An arginine on a loop of the beta sliding clamp from Acidiferrobacter stands at the rim of a largely hydrophobic site, offering a binder both a positive charge and a long aliphatic stem. The clamp, a ring that holds DNA polymerase on DNA, is the target of a 66-residue helical minibinder. All structures and binding outcomes described here are computed, and none has been measured.

Target sequence: MTNEEDNGTHMRINVARDDLLKALSVVGSVVERRQTKPILTHVLVTAGDGEIVLTGTDLELEVVARCPAEVQEPGKVTVPGRKFLDIVRTLPGESLLRCQIEGGRFRVAMGKSRFQLATLPVEDFPNLMDIQWDTTLSVPRADLRRAIEKTQFCMAQQDVRYYLNGVMLEMSGQALRAVAADGHRLALCAVEMGSGVSGERQVIVPRKAVAEMARFLGDGGVPIELGLSANHIRVTQDNWVFVSKLVDGRFPDYHRVIPQTVKHEVVLPRAAILEMLGRVGVVSTEKFRGIRLRFQGNILAASATNTDRDEAWEELELTGPVPELEIGFNVTYLVEAIGALEEEEFLFGWNDSNGGVRLKAEKSGDDQVYVVMPVRL

Starting binder sequence: MDKEKFESLKAMLEYFKKNEDKLSDGEKDYFAFVFFFALFKLDPDDEEERELYEEIDEALEERDRR

In the starting model, that arginine, target R256, meets D57, L60, E61, R63 and D64 of binder helix 3. Helix 2 lays F33, F36, F37 and F40 across a target surface that includes L164, L186, P252, V257, V371 and M373, and its N-terminal end lies beside target N351 and N354. Each mutant is made from the best design so far, called the parent, and compared with it.

The first mutant, F33L, changes a helix 2 phenylalanine that rests against target G183, H184, R185, V257, V371 and M373. Predicted binding is weaker, and F33 stays. The mutant cannot be placed reliably on the clamp, so its contacts are unknown. Leucine is also hydrophobic, but it probably covers less of this broad patch than an aromatic ring does.

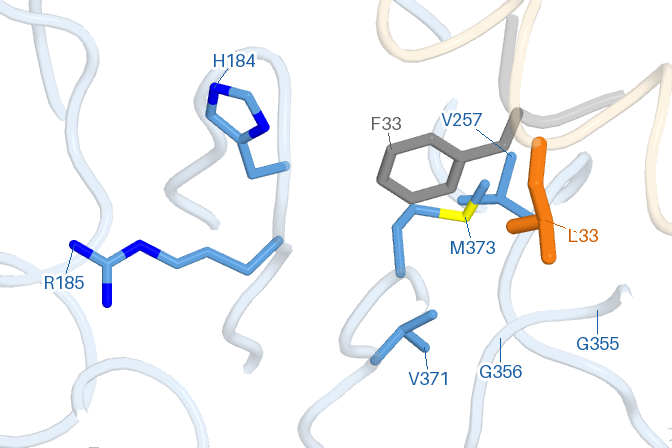
F33L beside target H184, R185, V257, V371 and M373, with the old side chain in gray, the new one in orange and target residues in blue. Only one of the repeated predictions is pictured each time, with dashes for its possible hydrogen bonds; the text goes by what most predictions agree on, which may be fewer bonds.

K41A shortens a helix 2 lysine that has no consistent partner on the target. Predicted binding is about the same, and the parent is retained. A41 touches target R161, but so small a side chain presumably buries too little surface to matter.

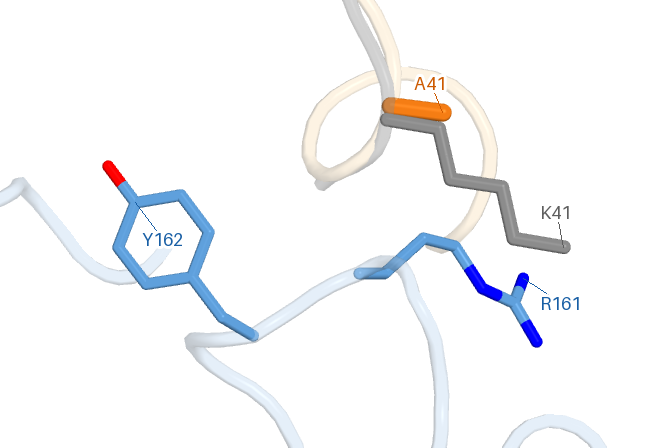
K41A with target R161 and Y162.

At the start of helix 2, D25T replaces an aspartate lying against target N351. The substitution leaves predicted binding essentially unchanged and is not kept. Threonine lies against the same asparagine, which suggests that this contact does not depend on a negative charge.

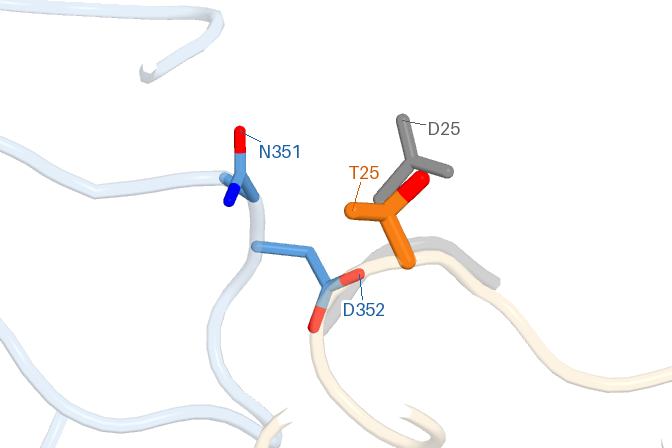
D25T with target N351 and D352.

E27T alters a nearby helix 2 glutamate that leans on target N354. The mutant is predicted to bind about as well as the parent, so E27 remains. T27 forms a hydrogen bond to N354, but a bond at the edge of an interface may do little more than replace one to water.

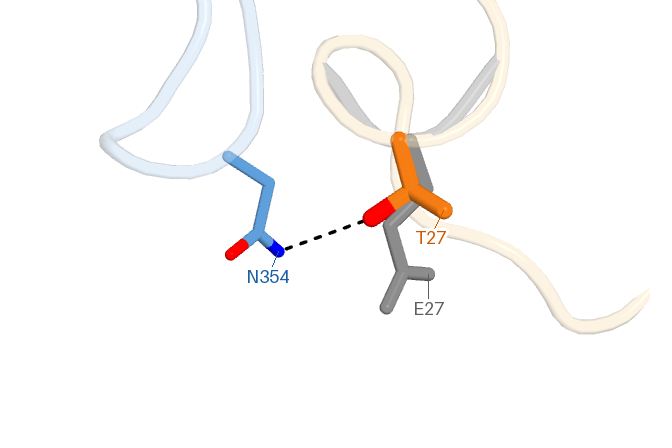
E27T next to target N354.

In D29Q, the helix 2 residue being replaced is hydrogen-bonded to target N351. The substitution is predicted to strengthen binding, and this mutant becomes the parent. Q29 leaves N351, settles against target G355 and G356, and bonds to the G356 backbone, while binder F37 loses contact with target A181. Glutamine is longer than aspartate and can donate hydrogen bonds as well as accept them, which probably suits the accessible main chain of these glycines.

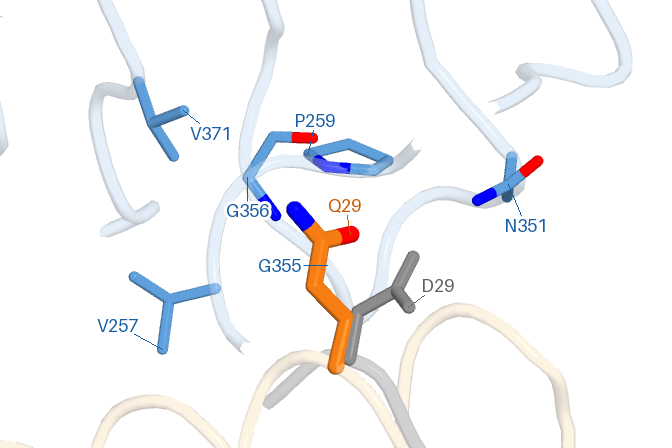
D29Q among target V257, P259, N351, G355, G356 and V371.

On helix 3, L60D puts an acid in place of a leucine that lies along target R256. Predicted binding is stronger, and D60 is carried forward. The aspartate stays against R256 and adds a salt bridge, along with a hydrogen bond from its own backbone. Charge pairing is the likely benefit, although the surroundings also rearrange. Binder D57 loses its salt bridge to R256, and binder R63 loses its bond to that residue's backbone and sits near its positive charge. Q29 gives up packing against target G356 and gains a bond to the target V257 backbone.

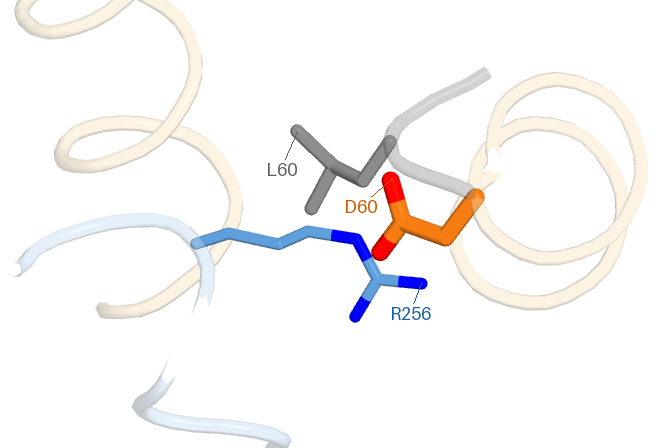
L60D beside target R256.

R63I exchanges that helix 3 arginine, now close to the like charge of target R256, for a branched hydrophobic residue. It is predicted to weaken binding greatly, and the parent keeps R63. I63 and binder D64 both pack against R256, and D64 is no longer near the like charge of target D253. These seemingly harmless contacts do not explain the loss.

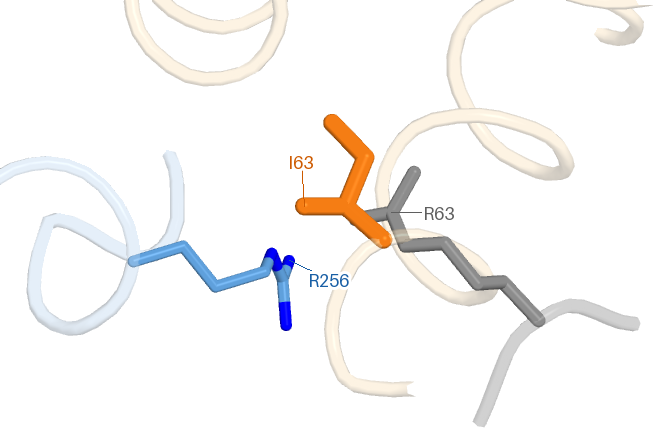
R63I and target R256, with the old binder laid onto the new pose.

A32Y enlarges a helix 2 alanine that only grazes target R256 and V257. There is no appreciable change in predicted binding, and the parent stands. Y32 rests on R256, as binder R63 now does too. Extra packing may be worth little on an arginine already engaged by helix 3.

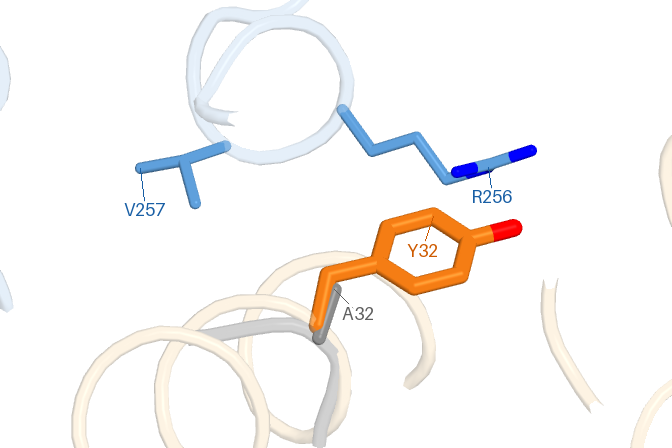
A32Y with target R256 and V257.

S8E adds a negative charge to helix 1, at a serine that makes no lasting contact with the clamp. Predicted binding holds level, and the substitution is set aside. The glutamate finds no partner either, consistent with a position outside the interface.

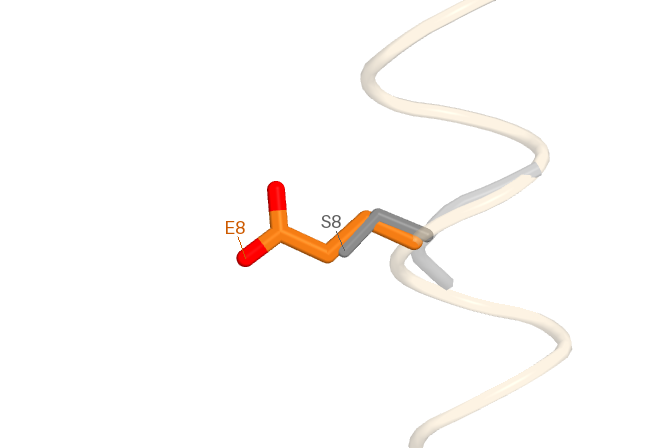
S8E, with no target residue near enough to be drawn.

In the loop after helix 2, D43L replaces an aspartate that touches target Y163 and forms a hydrogen bond with it. Predicted binding is much weaker, so D43 is retained. No dependable bound arrangement emerges for the mutant. A leucine side chain cannot make the hydrogen bond, and it may also disturb the loop, since aspartate often stabilizes turns.

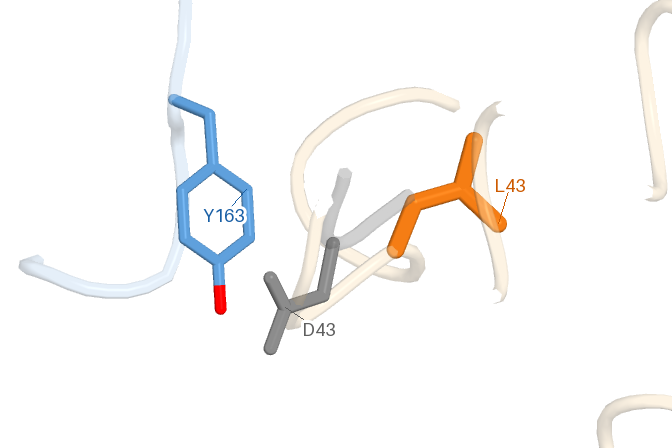
D43L and target Y163, with the mutant laid onto the parent's pose.

G26L adds a side chain early in helix 2, where the glycine backbone bonds to target D352. This mutant is predicted to bind more strongly and becomes the parent. The binder shifts on the clamp, and L26 nestles against target K263 and N351. Binder S24 releases D352, and D25 loses its contact with N351 and a salt bridge to K263. In exchange, Q29 bonds to the target R256 backbone, Y30 meets target N354 and F33 reaches target P259. The gain may come from leucine covering the lysine's aliphatic stem, from its greater helix propensity, or from the new seating as a whole.

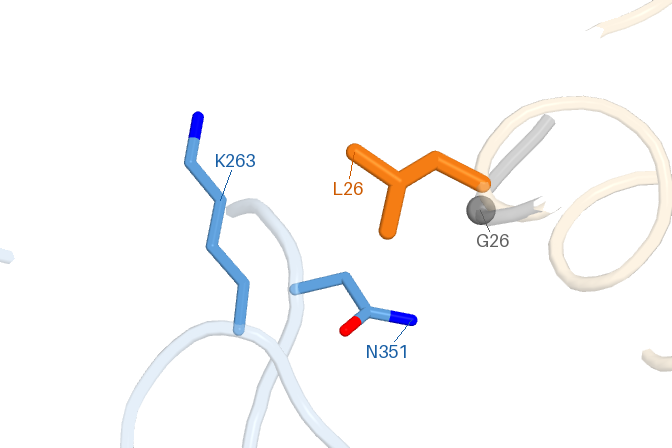
G26L with target K263 and N351, the old binder laid onto the new pose.

A32Y+D45K+D64N changes helix 2, the following loop and helix 3 together. In the parent, A32 touches target R256, D45 has no regular target contact, and D64 forms a salt bridge with R256 while lying near the negative charge of target D253. The combination is predicted to strengthen binding, and all three substitutions are kept. Y32 lies against R256, K45 stays clear of the target, and N64 forms hydrogen bonds to both D253 and R256. Elsewhere, Q29 bonds to the target V257 backbone, the L39 backbone bonds to target R161, and F40 reaches target A156. A neutral amide plausibly relieves repulsion from D253 while still holding R256. No single substitution can be credited, however: only A32Y has been tried alone, with no clear effect in an earlier parent.

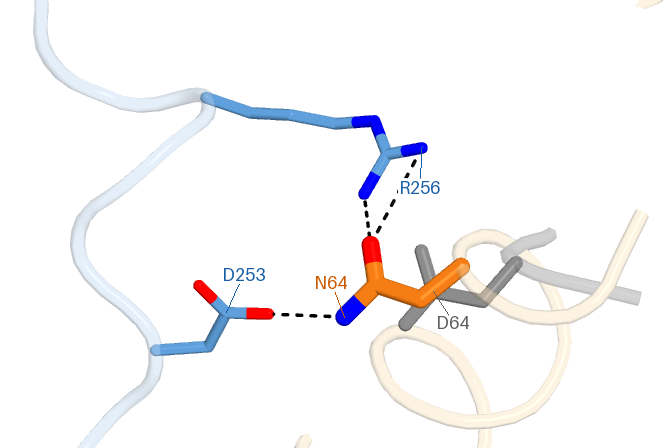
D64N, from the triple mutant, with target D253 and R256.

L42W introduces a bulky ring just after helix 2, at a loop leucine whose backbone bonds to target R161. Predicted binding weakens sharply, and L42 stays. The mutant's position on the clamp is too uncertain to assign contacts. Because tryptophan could in principle make the same backbone bond, its bulk is the likelier problem, perhaps through crowding or reshaping of the loop.

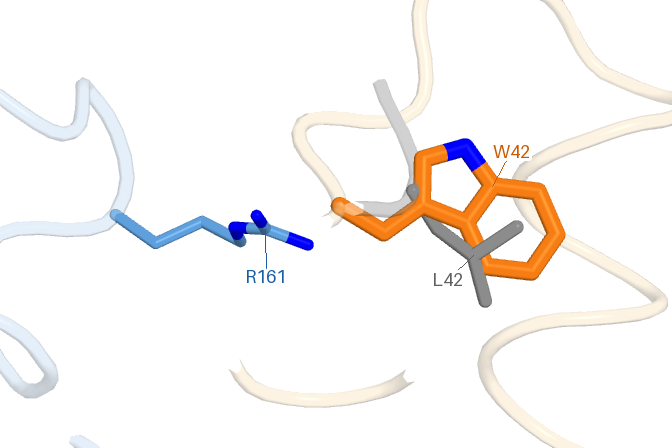
L42W and target R161, with the mutant laid onto the parent's pose.

The best design overall is G26L+D29Q+A32Y+D45K+L60D+D64N. Its predicted binding is far stronger than that of the starting binder, and its interface is modelled with confidence.

Final binder sequence: MDKEKFESLKAMLEYFKKNEDKLSDLEKQYFYFVFFFALFKLDPKDEEERELYEEIDEADEERNRR

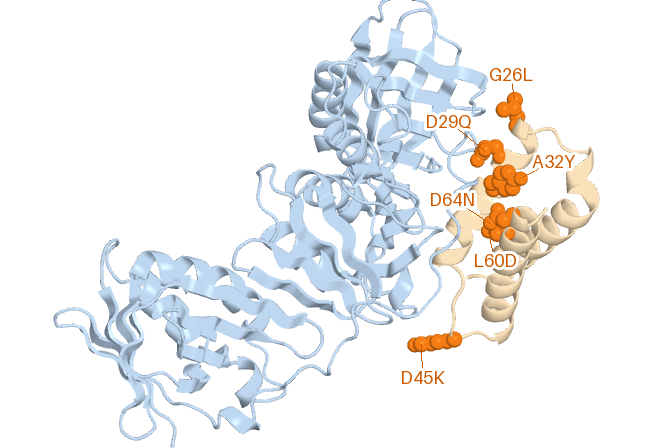
The whole final complex, with the target in pale blue, the binder in pale orange and side chains that differ from the start as orange spheres.

The predictions favor a binder that fills the clamp's hydrophobic site with the aromatic face of a helix. In the final model, binder F33 covers target V257, P259, V371 and M373, F36 lies on L186, P252 and Y254, F37 spans G183 to L186, and F40 reaches A156 and L164. Only F33 is tested by substitution, and its ring is preferred to leucine. Toward the start of this helix, the favored residues are a leucine at binder position 26, against target K263, and a glutamine at 29 that can reach the target backbone.

Around target R256, the predictions favor polar partners on helix 3. Aspartate is preferred to leucine at binder position 60, although its salt bridge is absent from the final model, where binder D57 and E61 pair with target R250. Arginine is favored at 63, and an asparagine at 64, tested only in combination, links target D253 and R256. The substitutions tried at binder positions 8, 25, 27 and 41 make little predicted difference. Those to avoid are leucine at 33, isoleucine at 63, and tryptophan at 42 or leucine at 43 in the loop facing target R161 and Y163.